Nanobody variants against a Knr4/Smi1-like protein

The target was a Knr4/Smi1-like domain-containing protein from Bacillota: MELDELIAFIHEHSDDTDFTGGIPDADIEKIERELKVEFPQSYKWFLNNYGSGGLFGVDILGYGKSSIPSVVSNTERLRNLGLPPEYIVIENCEEFFYCIDAGTLLDGDCPIISWDRVAGFSGKRADNFYDFLSNRLSEAKENWDEDF

The starting nanobody, numbered sequentially along its chain, was: EVQLVESGGRLVRTGGSLRLSCAASGFTSSYWIIGWFRQAPGKEREVVAAIKWNSGKTWHADFVKGRFTISRDNAKNTVYLQMNSLKPEDTAVYYCAAVGPHKRHTDPEAYNYWGQGTQVTVSS

Backbone model:
Amino acid sequence: MELDELIAFIHEHSDDTDFTGGIPDADIEKIERELKVEFPQSYKWFLNNYGSGGLFGVDILGYGKSSIPSVVSNTERLRNLGLPPEYIVIENCEEFFYCIDAGTLLDGDCPIISWDRVAGFSGKRADNFYDFLSNRLSEAKENWDEDF
Amino acid sequence: EVQLVESGGRLVRTGGSLRLSCAASGFTSSYWIIGWFRQAPGKEREVVAAIKWNSGKTWHADFVKGRFTISRDNAKNTVYLQMNSLKPEDTAVYYCAAVGPHKRHTDPEAYNYWGQGTQVTVSS
């Protein structure tokens, strides 16, 4: 989806319990300092507008008005278990994790990759967070609708 | 933590009606399926109806279509099972249960959260 289509899709399907609420740039800068990384613009957009949360069972880690900074706590926890310092954990899929690779620049943004504690890096999922969220939500919606 | 509490089970005559309630709390998202199951003595637990928490979309097992209706009251965080035209074979303990996305709503083993159950008895 294009960005404006993604925004419309989220508004169509969400209510006030799905996201914790966007945060200002000052709060983003605080968690960037805490993690010692620079967030890509696509993920900053998400933090500014939504904070954390998701749709259709997708739960994006972040920091919002009504939450603790789950992106910080999850990233720091996994760093203690071997996560490279440039990776930012954005979704816990239990057996593996989706991460932003903040150490790689791809067309002015950062790719999304899969990581797990045993295999480490296991592939690129998307070129940036916009494409990741668009694809992730579309697939999750299709699965959510499948049964009835 | 998700908690489910059933109420409304009682003795009722054949042909009668009964509404069961399931009070739900502790959900951290809207992407849950709430199911009603029943278990008669000596039989396996079977799905009766299910509802998607977010949309209110419903599903009913064939053996109850036209007689039972699952519904939801958004303001009360409560799921109902309206049971009409009751038969003696509907006698069972009725359970509400919850499961997250990407699981089969008809499979009782997929459900992670269960209420305590409420007894429905349909007399001749």
């Amino acid at each position: 989806m294009e960005l404006d289509e993604l925004i419309a899709f989220i508004h169509e399907h969400s209510d006030d319990t799905d996201f914790t609420g966007g945060i200002p740039d000052a709060d983003i800068e605080k968690i960037e300092r805490e993690l010692k990384v620079e967030f890509p613009q696509s993920y900053k957009w998400f933090l500014n507008n939504y904070g954390s949360g998701g749709l259709f069972g997708v739960d994006i880690l972040g920091y919002g008005k009504s939450s603790i900074p789950s992106v910080v706590s999850n990233t720091e926890r996994l760093r203690n278990l071997g996560l490279p310092p440039e990776y930012i954990v954005i979704e816990n899929c239990e057996e593996f994790f989706y991460c932003i690779d903040a150490g790689t620049l791809l067309d002015g943004d950062c790719p999304i990759i899969s990581w797990d504690r045993v295999a480490g890096f296991s592939g690129k999922r998307a070129d940036n967070f916009y494409d990741f969220l668009s694809n992730r939500l579309s697939e999750a919606k299709e699965n959510w609708d499948e049964d009835f | 933590e998700v908690q489910l509490v059933e109420s409304g089970g009682r003795l009722v005559r054949t042909g009668g009606s009964l509404r069961l309630s399931c009070a739900a709390s502790g959900f951290t998202s809207s992407y849950w399926i709430i199911g009603w199951f029943r278990q008669a003595p000596g039989k396996e637990r079977e799905v009766v109806a299910a509802i998607k928490w977010n949309s209110g979309k419903t599903w009913h097992a064939d053996f109850v279509k036209g007689r039972f209706t699952i519904s939801r009251d958004n303001a009360k965080n409560t799921v109902y099972l309206q049971m009409n035209s009751l038969k003696p074979e509907d006698t069972a303990v009725y359970y509400c249960a919850a499961v997250g996305p990407h699981k089969r709503h008809t499979d009782p083993e997929a459900y992670n959260y269960w209420g305590q159950g409420t007894q429905v008895t349909v007399s001749s």

Every structure, gain, loss and tie described here was computed rather than measured.

The first candidate carried I33L/R104Y. In the binder, Ile33 of CDR1 had rested against target Trp144 and Phe148, and Arg104 of CDR3 had grazed target Asp147. The predicted effect was a looser hold, so the start remained the parent. No reliable pose emerged to explain why.

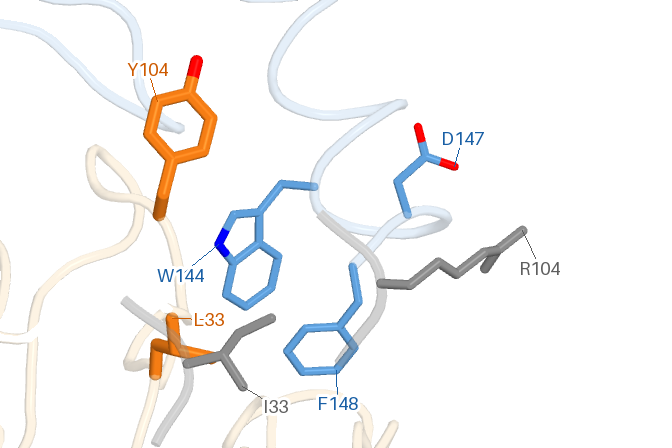
I33L/R104Y beside target Trp144, Asp147 and Phe148, with old side chains gray, new ones orange and target residues blue. Dashes in these pictures mark polar contacts in a single prediction; the text follows the consensus of the predictions, so the two can differ.

Next came G100R/R104G in CDR3, where Gly100 had no steady contact and Arg104 only brushed target Asp147. With these changes, binding would probably be improved, and this became the parent. Binder Arg100 now lay against target Gly57, Gly104 stayed marginal, and Tyr31 and Ala50 gained contact with target Asp18 and Phe148, respectively. The long arginine may have reached surface that glycine could not.

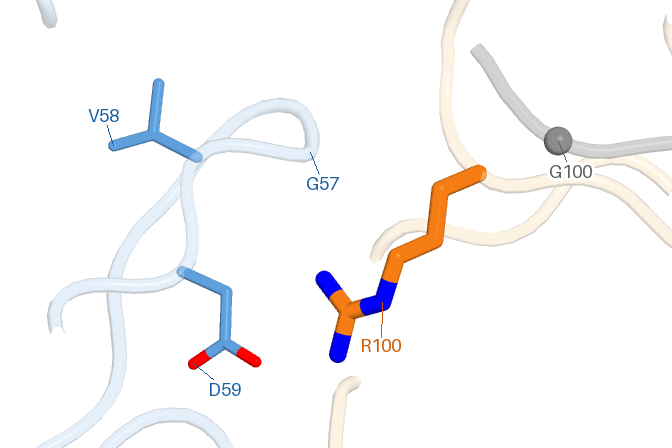
G100R beside target Gly57, Val58 and Asp59.

In S30R/K52M/K57W, binder Ser30 had hydrogen-bonded to target Asp18, while the CDR2 lysines had bonded to the target backbone, Lys52 at Trp144 and Phe148, Lys57 at Phe148. The predicted call was greatly reduced binding. The pose became uncertain, perhaps because neither methionine nor tryptophan offers lysine's charged amine.

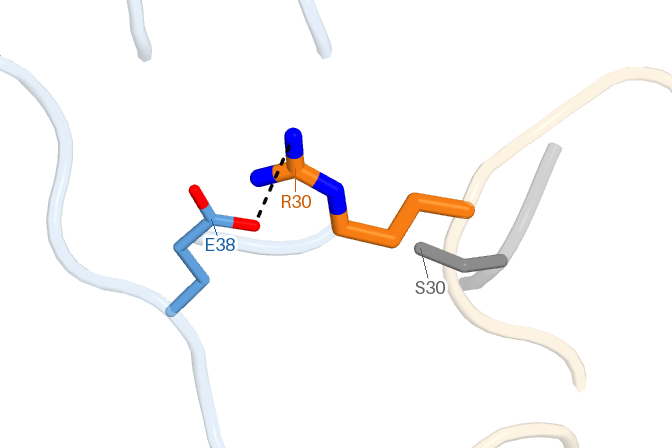
S30R near target Glu38, with the old binder overlaid on the new pose.

I33T/I51V/K52V changed the binder's Ile33 and Lys52, both against target Trp144 and Phe148, and Ile51, which hardly reached Phe148. The modelled hold was far looser. There was no dependable pose, but shorter side chains at 33 and 52 plausibly left those rings poorly covered.

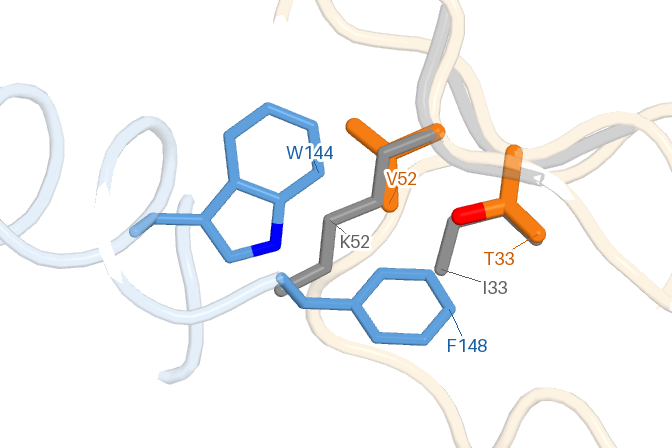
K52V and I33T near target Trp144 and Phe148, with the old binder overlaid on the new pose.

Back in CDR3 came P101G/H102S/N112H. Pro101 had leaned on target Phe56, Gly57 and Trp144, while His102 had skimmed target Asp147 and Asn112 target Glu94. Binding would probably be improved, and this candidate became the parent. Gly101 kept only faint contact, but Ser102 met Trp144 and hydrogen-bonded to Asp147, His112 bonded to Glu94, and binder Arg100 gained a salt bridge to target Asp59. These links to acidic loops seemingly outweighed the lost proline packing.

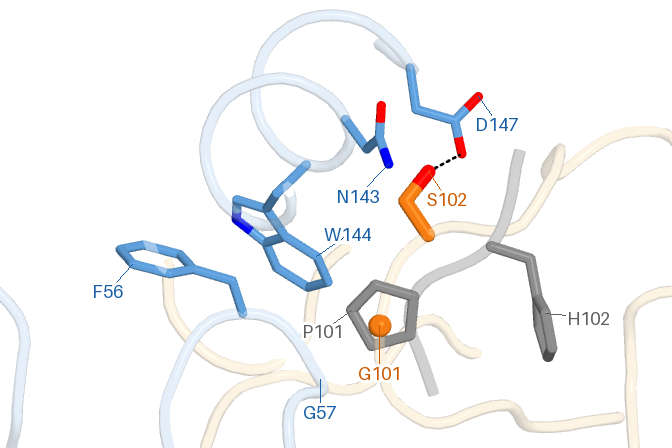
P101G and H102S among target Phe56, Gly57, Trp144 and Asp147.

Then we had G101K/S102K, replacing that lightly engaged glycine and the serine bonded to target Asp147. The prediction was reduced binding. Binder Lys101 reached target Gly57 but sat near target Arg136, and Lys102 merely grazed target Asn143. Repulsion between positive charges and loss of the serine's bond were both plausible costs.

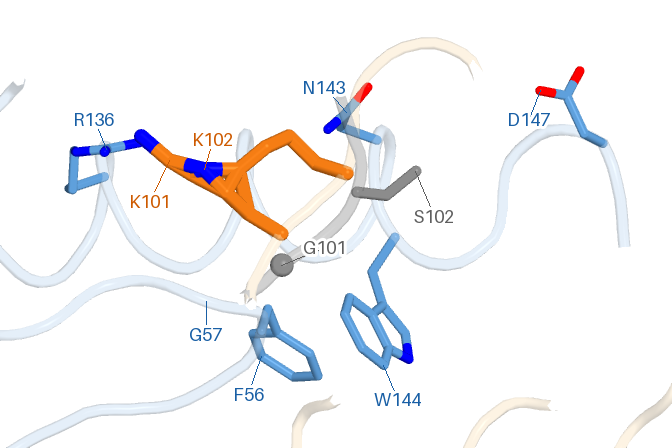
G101K/S102K near target Gly57, Arg136, Asn143 and Asp147.

With S30R/S102H/G104I, the outgoing binder serines had bonded to target Asp18 and Asp147, respectively, and Gly104 had only brushed Asp147. The computed hold was much looser. Without a trustworthy pose, the contacts could not say which larger side chain mattered.

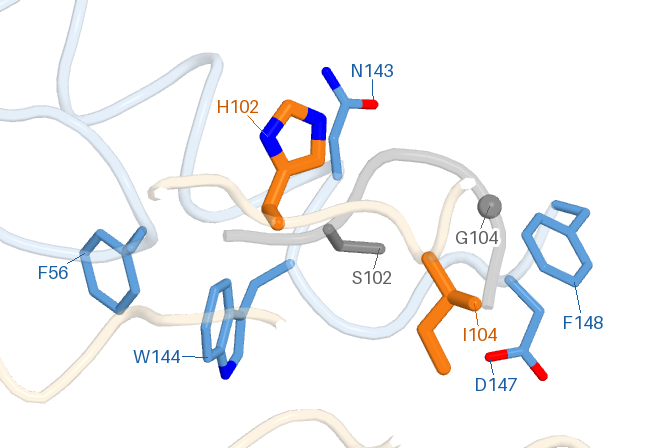
S102H and G104I near target Trp144, Asp147 and Phe148.

S30A/S102I removed the same two binder hydroxyls, the partners of target Asp18 and Asp147. Binding would probably be severely compromised. Ala30 scarcely met target Trp144, while Ile102 lay against target Asn143, Trp144 and Phe148. Despite new bonds elsewhere, binder Lys52 and Lys57 lost theirs to the Phe148 backbone, suggesting that nonpolar bulk was a poor substitute for this polar network.

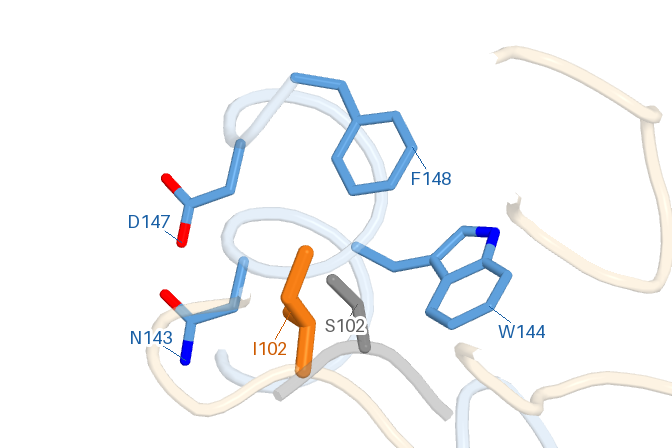
S102I beside target Asn143, Trp144, Asp147 and Phe148.

That brought us to N54D/S102H/H105P. Binder Asn54 had lightly touched target Trp144, Ser102 had bonded to target Asp147, and His105 had held Asp147 through backbone and side chain while contacting target Phe148. The predicted call was sharply reduced binding. The pose shifted, and Asp54 bonded to Trp144, but His102 only rested on Asp147 and Pro105 on Phe148. Proline cannot donate a hydrogen bond, and the lost bonds to Asp147 probably hurt.

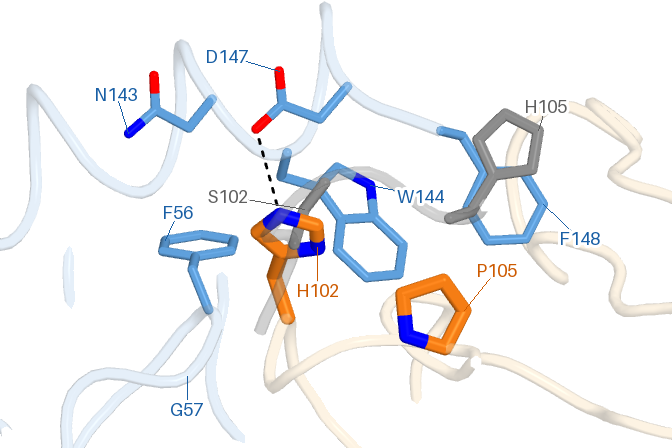
S102H and H105P near target Trp144, Asp147 and Phe148.

In S30N/Y31W/I51V, binder Ser30 had bonded to target Asp18, and Ile51 had grazed target Phe148. Binder Tyr31 had bonded to the target's His13 backbone and lain against its Asp18, Leu55, Phe56 and Trp144. The predicted hold was tighter, making this the parent. Trp31 kept the hydrophobic contacts and took over bonding to Asp18, while Asn30 and Val51 hardly engaged. Binder Arg100 traded its salt bridge for bonds to the target backbone at Gly57 and Asn92, and His112 bonded to target Glu95. The indole, a broad ring with its own donor, may have suited this mixed patch.

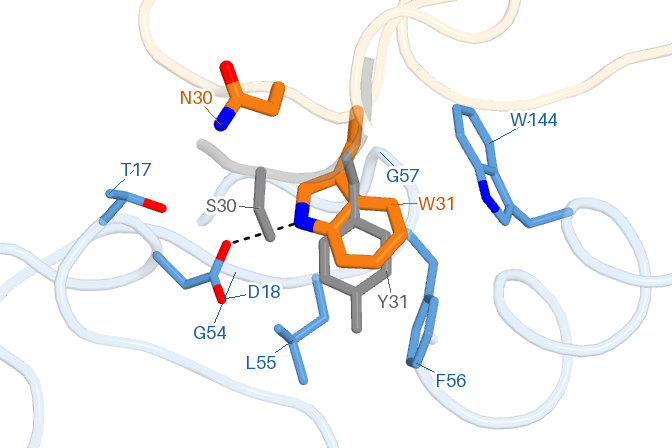
Y31W and S30N beside target Thr17, Asp18, Leu55, Phe56 and Trp144.

N54D/H112L replaced binder Asn54, which rested on target Trp144, and His112, which contacted target Glu94 and bonded to Glu95. Binding would probably be about the same, and the parent stayed. Asp54 bonded to Trp144, Leu112 retained contact with Glu94, and Arg100 regained its salt bridge, perhaps offsetting hydrogen bonds lost at 112 and elsewhere.

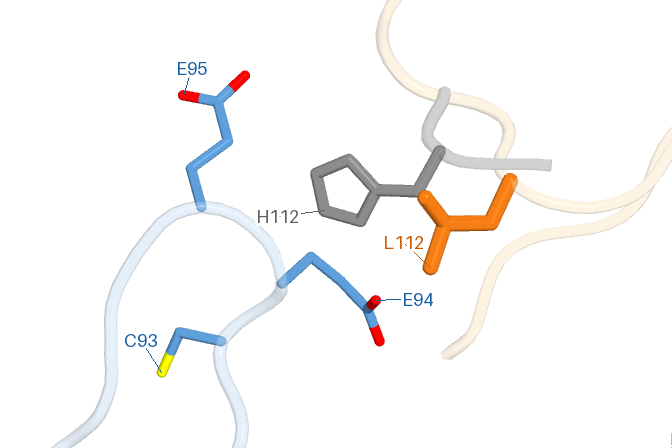
H112L beside target Cys93, Glu94 and Glu95.

Next was W31L/K52M/R100N. Binder Trp31 had covered the target's hydrophobic patch, and the others had bonded to target backbone, Lys52 at Trp144 and Asp147, Arg100 at Gly57 and Asn92. The prediction was a steep fall in binding. No clear pose formed, possibly because all three binder loops lost an anchor together.

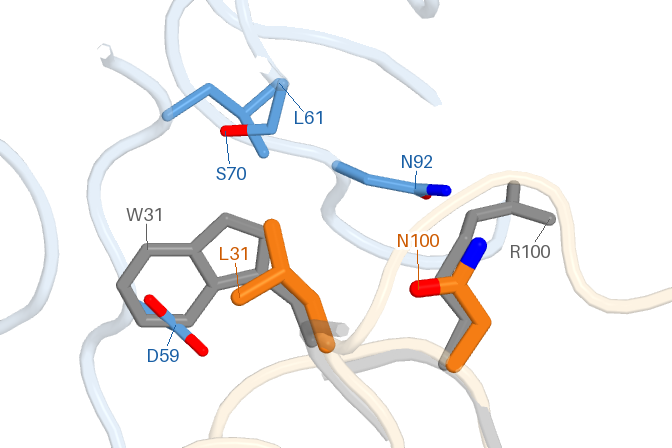
W31L and R100N near target Asp59 and Asn92, with the old binder overlaid on the new pose.

For W31Y/G101Y, binder Trp31 had bonded to target Asp18, and Gly101 had skimmed target Phe56, Gly57 and Trp144. The modelled hold was far looser. Tyr31 bonded to the target's His13 backbone and Tyr101 to its Glu91 and Arg136, yet binder Lys52, Ser102 and His105 each lost a bond to target Asp147. A ring at 101 may have pushed its neighbours out of position.

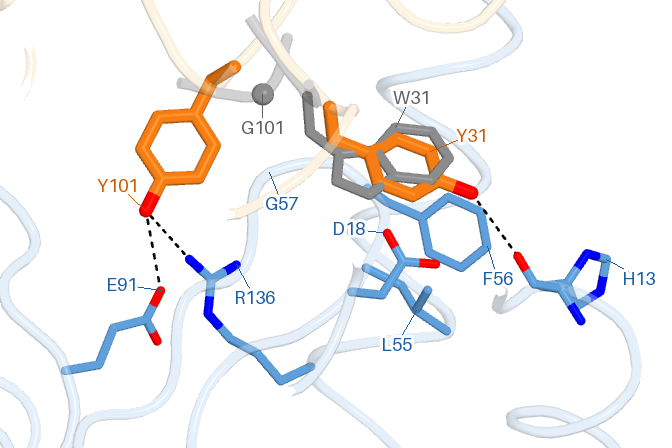
W31Y/G101Y near target His13, Asp18, Glu91 and Arg136.

W31Y/N54D/S102H changed the binder's partners for target Asp18, Trp144 and Asp147, in that order. Binding would probably be badly compromised. Asp54 bonded to Trp144, but Tyr31 made no bond to Asp18, and His102 touched target Asn143 and Trp144 without holding Asp147. A new salt bridge from binder Lys57 to Asp147 apparently could not compensate.

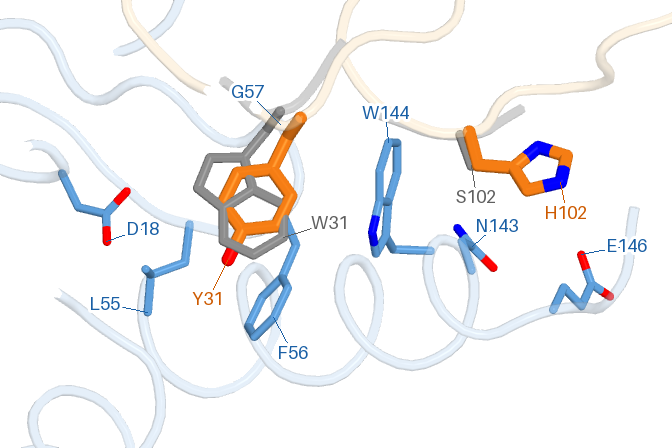
W31Y and S102H near target Asp18, Phe56, Asn143 and Trp144.

In CDR2, K52I/N54F replaced two residues lying against target Trp144, the lysine also bonding to target backbone. The predicted call was greatly reduced binding. The binder found no convincing placement, which hinted that hydrophobic side chains alone could not satisfy this site.

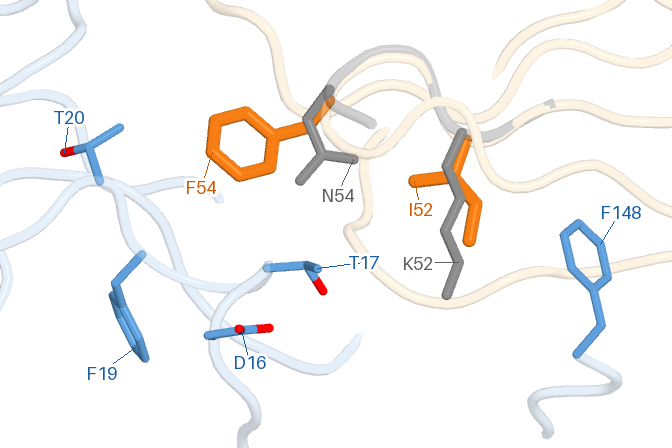
K52I/N54F near target Thr17, Phe19 and Phe148, with the old binder overlaid on the new pose.

With W31Y/N54D, both outgoing binder residues had contacted target Trp144, and Trp31 had also bonded to target Asp18. The computed hold was much looser. Tyr31 kept the hydrophobic contacts without that bond, while Asp54 bonded to Trp144. Since N54D had appeared in a neutral candidate, suspicion fell on W31Y, though neither was tried alone.

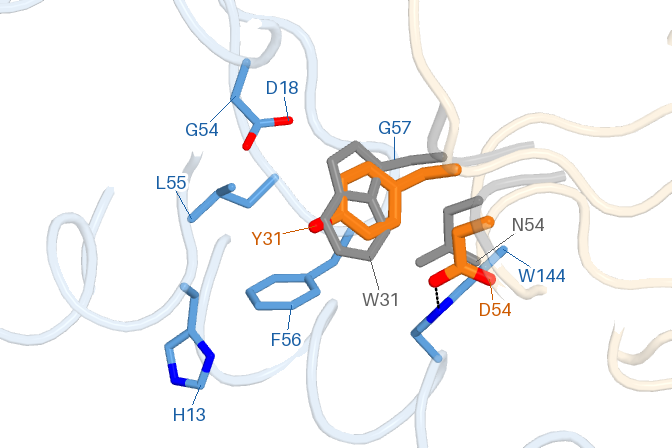
W31Y/N54D beside target Asp18, Leu55, Phe56 and Trp144.

W31Y/R100K replaced that same tryptophan and the binder arginine bonded to target Gly57 and Asn92. Binding would probably be compromised. Tyr31 again lacked the bond to target Asp18, and Lys100 formed a salt bridge with target Asp59 but no backbone bonds. Binder His112 and Tyr113 also lost their bonds to target Glu95 and Glu94. Preserving a ring and a positive charge was seemingly not enough.

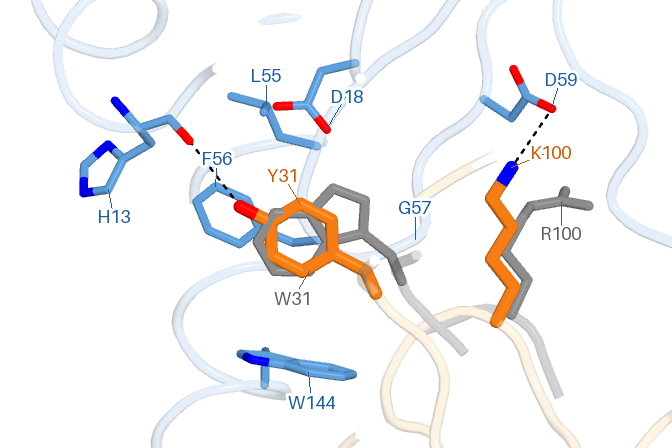
W31Y/R100K beside target Asp18, Phe56, Gly57 and Asp59.

In I33R/K52I/R100S, binder Ile33 and Lys52 had covered target Trp144 and Phe148, and Arg100 had held target Gly57 and Asn92. The prediction was far weaker binding. No pose could be trusted, but placing a charge at a nonpolar contact while removing backbone bonds was a plausible cause.

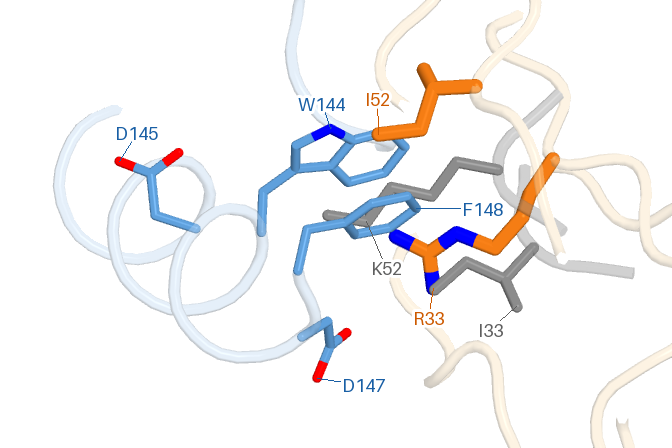
K52I and I33R near target Trp144, Asp145, Asp147 and Phe148.

The best candidate overall combined G100R/R104G, P101G/H102S/N112H and S30N/Y31W/I51V. Its interface was modelled with confidence, and it was predicted to bind far better than the start. Its sequence was: EVQLVESGGRLVRTGGSLRLSCAASGFTSNWWIIGWFRQAPGKEREVVAAVKWNSGKTWHADFVKGRFTISRDNAKNTVYLQMNSLKPEDTAVYYCAAVRGSKGHTDPEAYHYWGQGTQVTVSS

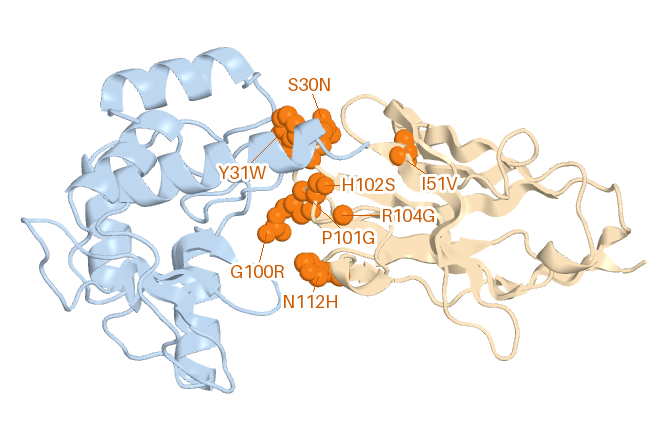
The final complex, with the target pale blue, the binder pale orange and side chains differing from the start as orange spheres.

So what did this target want? Changes always came in groups, so individual roles remained inferences. The predictions favored tryptophan at binder position 31, covering target Leu55, Phe56 and Trp144 while bonding to Asp18. They favored surrounding target Trp144 and Phe148 with binder Ile33, Ala50, Lys52, Lys57 and Trp59, the lysines also holding the target backbone.

In CDR3, they favored arginine at 100 to reach target backbone, glycine at 101, and the donors Ser102 and His105 facing target Asp147. Binder His112 and Tyr113 met target Glu95 and Glu94, although 112 accepted leucine alongside N54D. The predictions went against candidates that made 52 hydrophobic, replaced Ile33 or Trp31, or put bulky side chains at 101 or 102, even when those made new contacts.